# Ranking variants of a minibinder against N-acyltransferase YncA

The target is the N-acyltransferase YncA from Eubacteriales.

Target sequence: MESLIRRAKEADLARITEIYNWAVENTTASFDISPQTLEQRASWFSHYNGRHPLLVSELDGNVAGYACLSEFRAKEGYKDTCELSLYVDPAYWRQGIGWKLMKEVIEAGREKGFHVIISCITSDNEVSIKMHERYGFELCGHLKESGHKFGKYLDCLFYQLFL

Starting binder sequence: GYNEEEFKGMSPEAQKIVLSIRPLSAKLKRWRKRLGELKAKGGRSEEEEIDIEDLELYIRKIKRVLPQLRAFLAKALQ

Predicted structure:
Amino acid sequence: MESLIRRAKEADLARITEIYNWAVENTTASFDISPQTLEQRASWFSHYNGRHPLLVSELDGNVAGYACLSEFRAKEGYKDTCELSLYVDPAYWRQGIGWKLMKEVIEAGREKGFHVIISCITSDNEVSIKMHERYGFELCGHLKESGHKFGKYLDCLFYQLFL
Amino acid sequence: GYNEEEFKGMSPEAQKIVLSIRPLSAKLKRWRKRLGELKAKGGRSEEEEIDIEDLELYIRKIKRVLPQLRAFLAKALQ
């Protein structure tokens, strides 16, 4: 069984929100504390209407995960820097979906002319760290105790990939 | 865990947490078994060595998530 990577459609937003909110409620992969409403995610979705890619993985008609390259910072000097986010529904873990999403979103970033991709990864997220390393990302920053979730302080690791 | 009658008596919040716990517990059991089978095998391929590493990463990931979910459930059942 092989997944299809495609650009997200408005109809995917409910599933994207479900996938994201599971990670929010149950992991340190996102520093959002409370699940986001569909309205908040619709506002978020509106940022992916041009240069910034948002891709979904579709398997047997179901959205199993997504990846996006968002604005890194609002100032114009950062316009060729983007930030990667990637989430996979736990029902679809270990089926190669995260790897394929990573490969395709990096390719999309190249096509859109971005210079560098940055990822902020919680230090205990070994799966994400290994995936980034295998795609050639390099550690470029370590912000100690910069996040707080589930009653504990968490380090943020910054990884970068030049395109 | 919780039988079906106990589950039906839970709040929607608690039920949602149980529905996250059950499939992760099943994955943990299945993936530990697979990891043991691979580690006992001689002459492993490169693909099998990669699979061992991948299984170890995901087993540790589940081991971090499950205690948090169980704590959330205990609080929701108060």

Every structure and binding outcome here comes from prediction, and nothing has been measured.

## 1. Y58S

Predicted affinity after Y58S stands far below that of the starting design, which remains the reference, meaning the best design so far. On binder helix 3, Y58 rests against target residues W93, R94 and V127. With serine in its place, the binder cannot be placed on the target with any confidence. Serine keeps a hydroxyl but gives up the ring, so the likely loss is a broad aromatic surface that spans several target side chains.

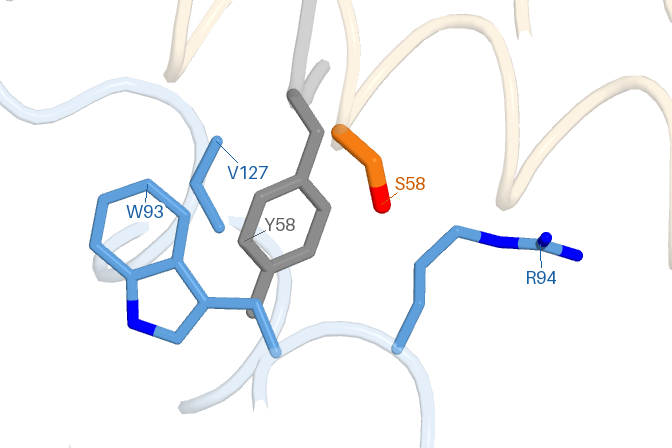
Y58S is shown with target W93, R94 and V127, the old side chain in gray, the new one in orange and the target's residues in blue. Here and below, any dashes link polar atoms that lie close in one sampled model; a bond that most other predictions lack is treated as absent in the text.

## 2. E13R

The binder is changed by E13R, on helix 2, and predicted binding is enhanced. Neither glutamate nor arginine holds a steady contact with the target in this comparison, so the contacts do not explain the gain. One possibility is that a positive charge is more welcome than a negative one near the target's acidic residues. E13R is carried forward in the new reference.

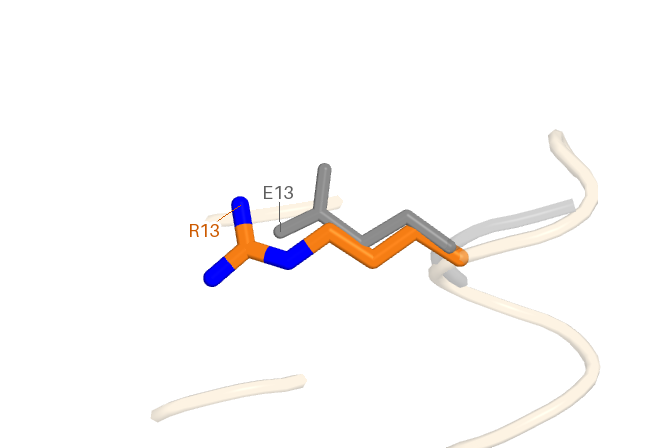
E13R is shown with no target residue near enough to be drawn.

## 3. R60Y

R60Y, on helix 3, is predicted to make a worse binder. Arginine both lies against target E126 and forms a salt bridge with it, whereas tyrosine keeps only the packing. Binder R64 also rearranges, gaining a salt bridge to target D124 but losing its bridge to E126 and its hydrogen bond to the D124 backbone. Poorer charge pairing at this acidic patch is a plausible cause. The reference keeps R60.

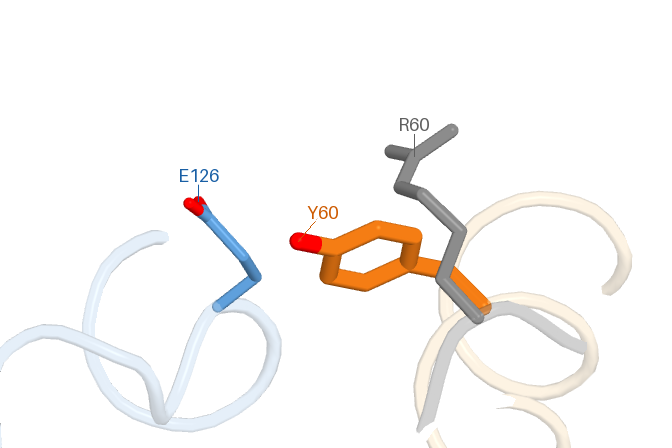
R60Y is shown beside target E126.

## 4. P23L

Set against the reference, the P23L mutant shows superior computed binding. Proline at this helix 2 position has no lasting contact with the target, while leucine reaches P90 and A91 in a target loop. Binder K27 also gains a hydrogen bond to the backbone of A91.

Leucine suits these small nonpolar residues. Removing proline, which lacks the backbone NH used in helical hydrogen bonding, may also steady the helix, though this mutant cannot separate the two effects. P23L joins E13R in the reference.

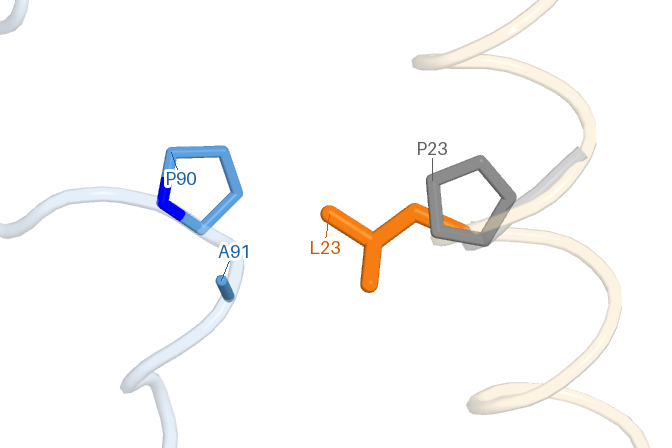
P23L is shown with target P90 and A91.

## 5. S20L

Modelled affinity after S20L falls far below that of the reference. The helix 2 serine forms a hydrogen bond with target W22, and leucine replaces it with nonpolar contact to W22 and P90.

The effects spread. Binder K16 gains a salt bridge to target E18, and binder I62 and V65 meet target W93 and W22, respectively. However, binder L23 leaves target P90, binder L24 leaves W22, and binder Q68 loses its hydrogen bond to the target N26 backbone. The extra bulk probably shifts how the helices sit, and new contacts need not repay those they displace. S20 stays.

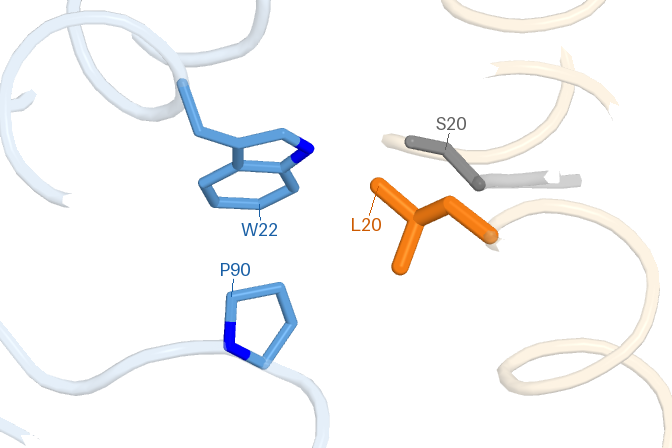
S20L is shown with target W22 and P90.

## 6. Y58W

Changing the binder by Y58W has no net effect on predicted binding. Tryptophan covers the same target residues as tyrosine: W93, R94 and V127. Read alongside Y58S, this suggests that the position needs a large side chain and that either aromatic will serve. The reference retains tyrosine.

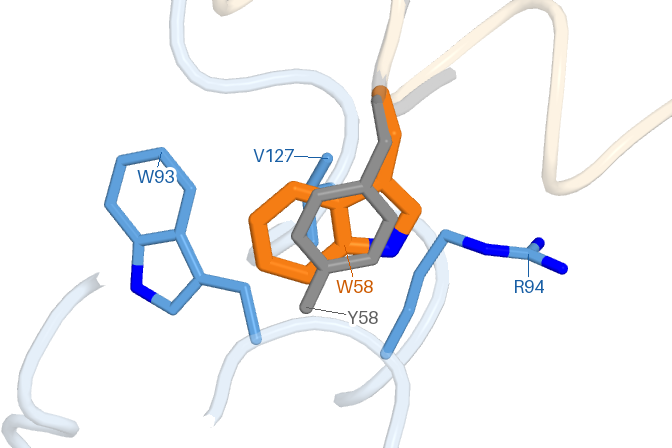
Y58W is shown with target W93, R94 and V127.

## 7. D54L

D54L is expected to give a weaker binder. On helix 3, D54 forms a salt bridge with target R94, while leucine finds no steady partner. Binder D51 also pairs with R94, but that apparently does not make D54 dispensable. The lost charge pairing is the simplest explanation, and the aspartate is kept.

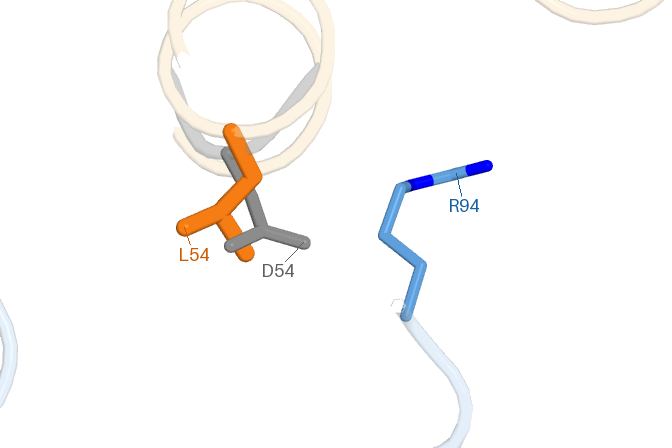
D54L is shown beside target R94.

## 8. F72N

When the F72N mutant is compared with the reference, its predicted binding is superior. Phenylalanine, toward the end of helix 3, leans on target F150. Asparagine instead makes hydrogen bonds to target N26 and the backbone of E25. Binder Q68 trades its hydrogen bond to the N26 backbone for packing against that residue, binder V65 meets target W22, and binder K16 gains a salt bridge to target E18.

A small amide can both donate and accept hydrogen bonds, which may suit this polar edge better than a ring does. F72N is carried forward with E13R and P23L.

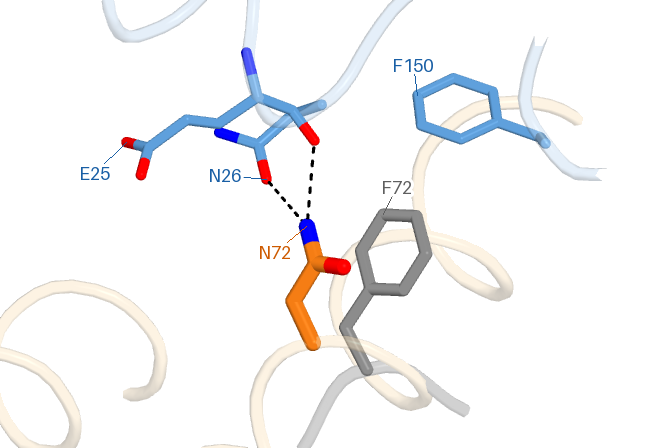
F72N is shown with target E25, N26 and F150.

## 9. K27F

Computed affinity after K27F stands level with that of the reference. The helix 2 lysine touches target A91 and donates a hydrogen bond to its backbone. Phenylalanine keeps the contact without the bond, and binder W31 loses touch with target W93. Those interactions seem either minor or offset by the ring. The mutation is not kept.

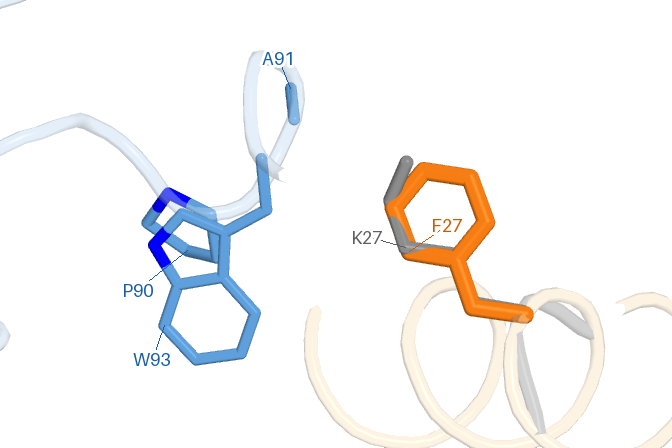
K27F is shown with target P90, A91 and W93.

## 10. L57I

The mutation L57I, on helix 3, leaves modelled binding about the same. Leucine lies along target E126 and K130, and isoleucine adds V127 to these. Meanwhile binder K61 loses contact with V127, and binder E53 loses its salt bridge to target R134. This looks like a redistribution of contacts with little net benefit, and L57 stays.

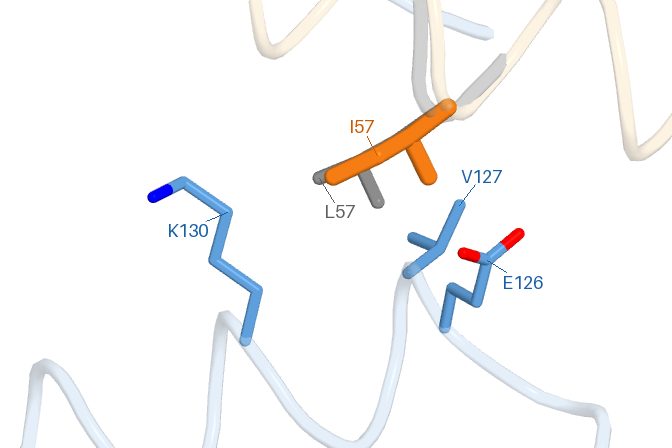
L57I is shown with target E126, V127 and K130.

## 11. R32Q

R32Q is predicted to be a neutral change. Neither side chain at this helix 2 position engages the target consistently, which fits the result. The salt bridge between binder K16 and target E18 disappears without evident cost. The reference is unchanged.

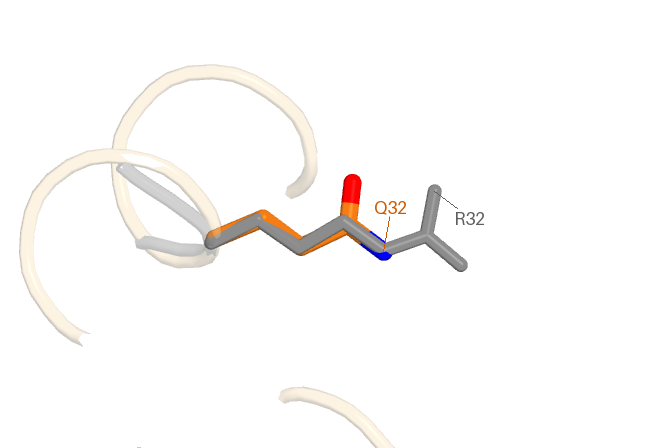
R32Q is shown with no target residue close enough to appear.

## 12. R64Q

Set against the reference, the R64Q mutant is indistinguishable in predicted binding. On helix 3, arginine lies against target D124, hydrogen-bonds to its backbone and forms a salt bridge with target E126. Glutamine retains only the hydrogen bond. The charge at position 64 therefore appears dispensable, perhaps because binder R60 still pairs with E126. The reference keeps R64.

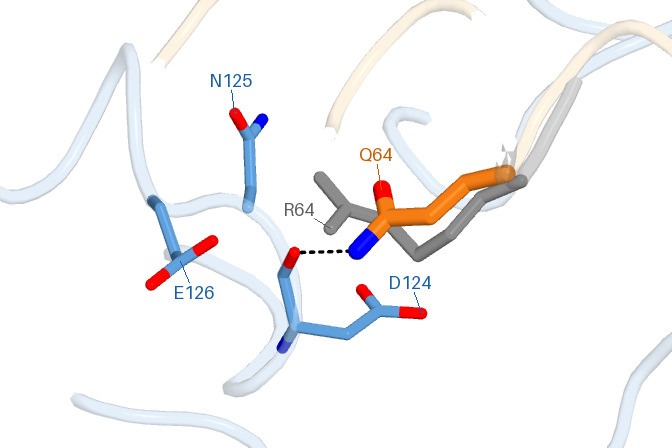
R64Q is shown with target D124, N125 and E126.

## 13. L55W

Predicted affinity after L55W stands below that of the reference. Both side chains at this helix 3 position contact target R94, and binder D54 even gains a salt bridge to target R134, so the contacts do not account for the decline. Tryptophan may be too bulky to sit comfortably among the binder residues that surround R94. Leucine is retained.

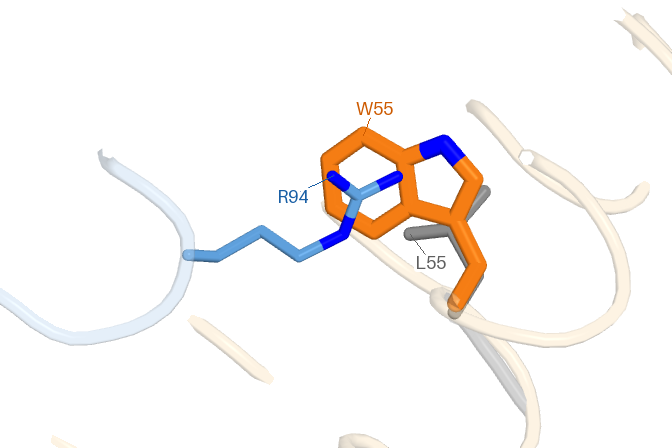
L55W is shown beside target R94.

## 14. R64M

The binder is changed by R64M, with no net effect on computed binding. Methionine stays against target D124 but makes neither the backbone hydrogen bond nor the salt bridge to target E126. Glutamine and methionine thus preserve different parts of arginine's role and fare alike, suggesting that no single one of these interactions is essential. R64 again stays.

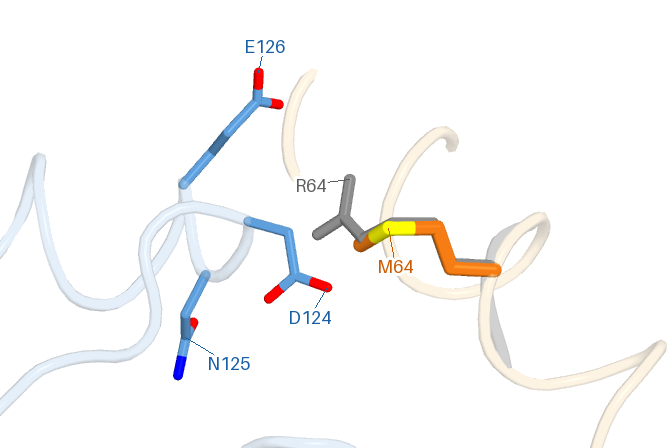
R64M is shown with target D124, N125 and E126.

## 15. K27L

K27L is expected to be neutral for binding. Leucine gives up lysine's packing and hydrogen bond at target A91 and only grazes P90. Binder K16 also parts from target E18, and binder L24 from target W93. Together with K27F, this suggests that the K27 hydrogen bond is not the main source of the gain from P23L. The reference keeps lysine.

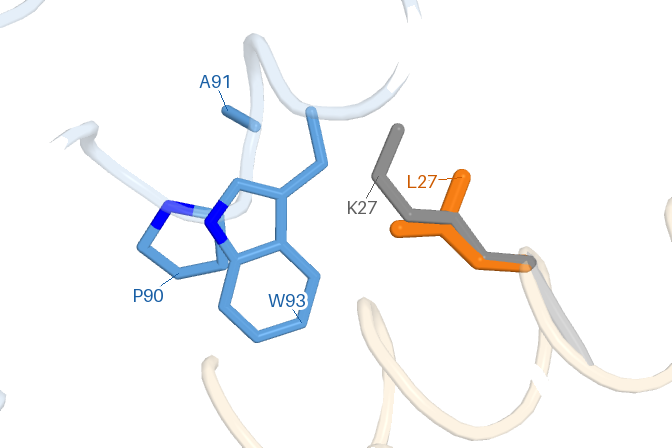
K27L is shown with target P90, A91 and W93.

## 16. L57Q

The L57Q mutant matches the reference in modelled binding. Glutamine lies along target E126 and K130, just as leucine does. Binder R64 moves its salt bridge from target E126 to D124, and binder K61 loses contact with target V127. Position 57 faces side chains with charged tips, which may be why it accepts polar and nonpolar residues of similar size. The mutation is not carried forward.

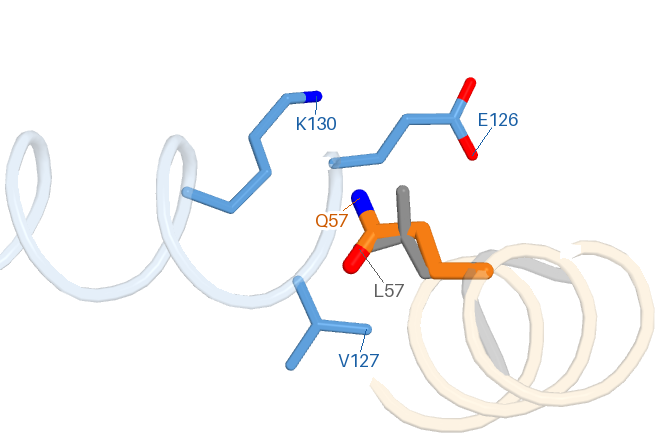
L57Q is shown with target E126, V127 and K130.

## 17. K16E

Predicted affinity after K16E is level with that of the reference. The helix 2 lysine forms a salt bridge with target E18, while glutamate has no consistent partner. This bridge also vanishes in the neutral R32Q and K27L mutants, so it probably contributes little, as is common for salt bridges exposed to water. K16 remains.

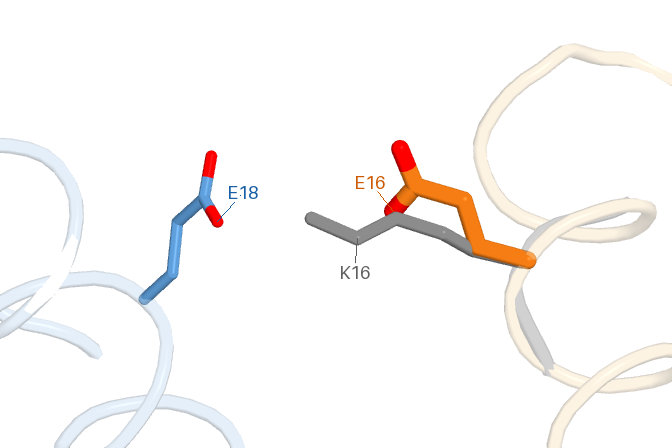
K16E is shown beside target E18.

## 18. K61T

Changing the binder by K61T makes no clear difference to predicted binding. The long lysine side chain on helix 3 touches target W93 and V127, and the shorter threonine reaches only W93. The V127 contact appears expendable, in agreement with L57I and L57Q. The reference is unchanged.

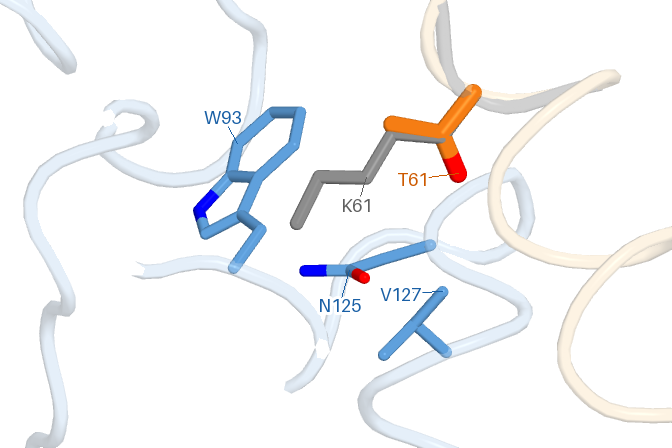
K61T is shown with target W93, N125 and V127.

## The overall ranking

The best design in the series is E13R/P23L/F72N. Its predicted binding is far better than that of the starting design, and its interface is modelled with confidence. In this complex binder R13 forms a salt bridge with target E25, which fits a charge-based explanation for E13R, although the contact is not steady in the single mutant.

Final binder sequence: GYNEEEFKGMSPRAQKIVLSIRLLSAKLKRWRKRLGELKAKGGRSEEEEIDIEDLELYIRKIKRVLPQLRANLAKALQ

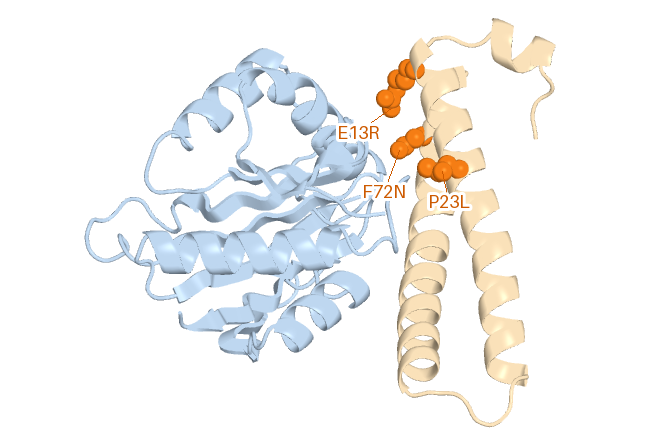
The whole final complex is shown with the target in pale blue, the binder in pale orange and the side chains of E13R/P23L/F72N as orange spheres.

## What this target wants from a binder

The predictions favor a large aromatic residue, tyrosine or tryptophan, at binder position 58 against target W93, R94 and V127. They also favor a small hydrogen-bonding residue, serine, at position 20 beside target W22. The largest predicted losses come from shrinking the first to serine and enlarging the second to leucine.

Around these positions, the favored binder offers aspartate at 54 to target R94, arginine at 60 to target E126, and arginine rather than glutamate at 13 near target E25. Leucine at 23 suits the target's P90 and A91 loop, and asparagine at 72 supplies hydrogen bonds to target E25 and N26.

Binder positions 16, 27, 32, 57, 61 and 64 tolerate the substitutions tried, even where a visible contact is lost. The predictions argue against replacing the charges at 54 and 60 with hydrophobic or aromatic side chains, adding bulk at 20 or 55, and leaving proline at 23.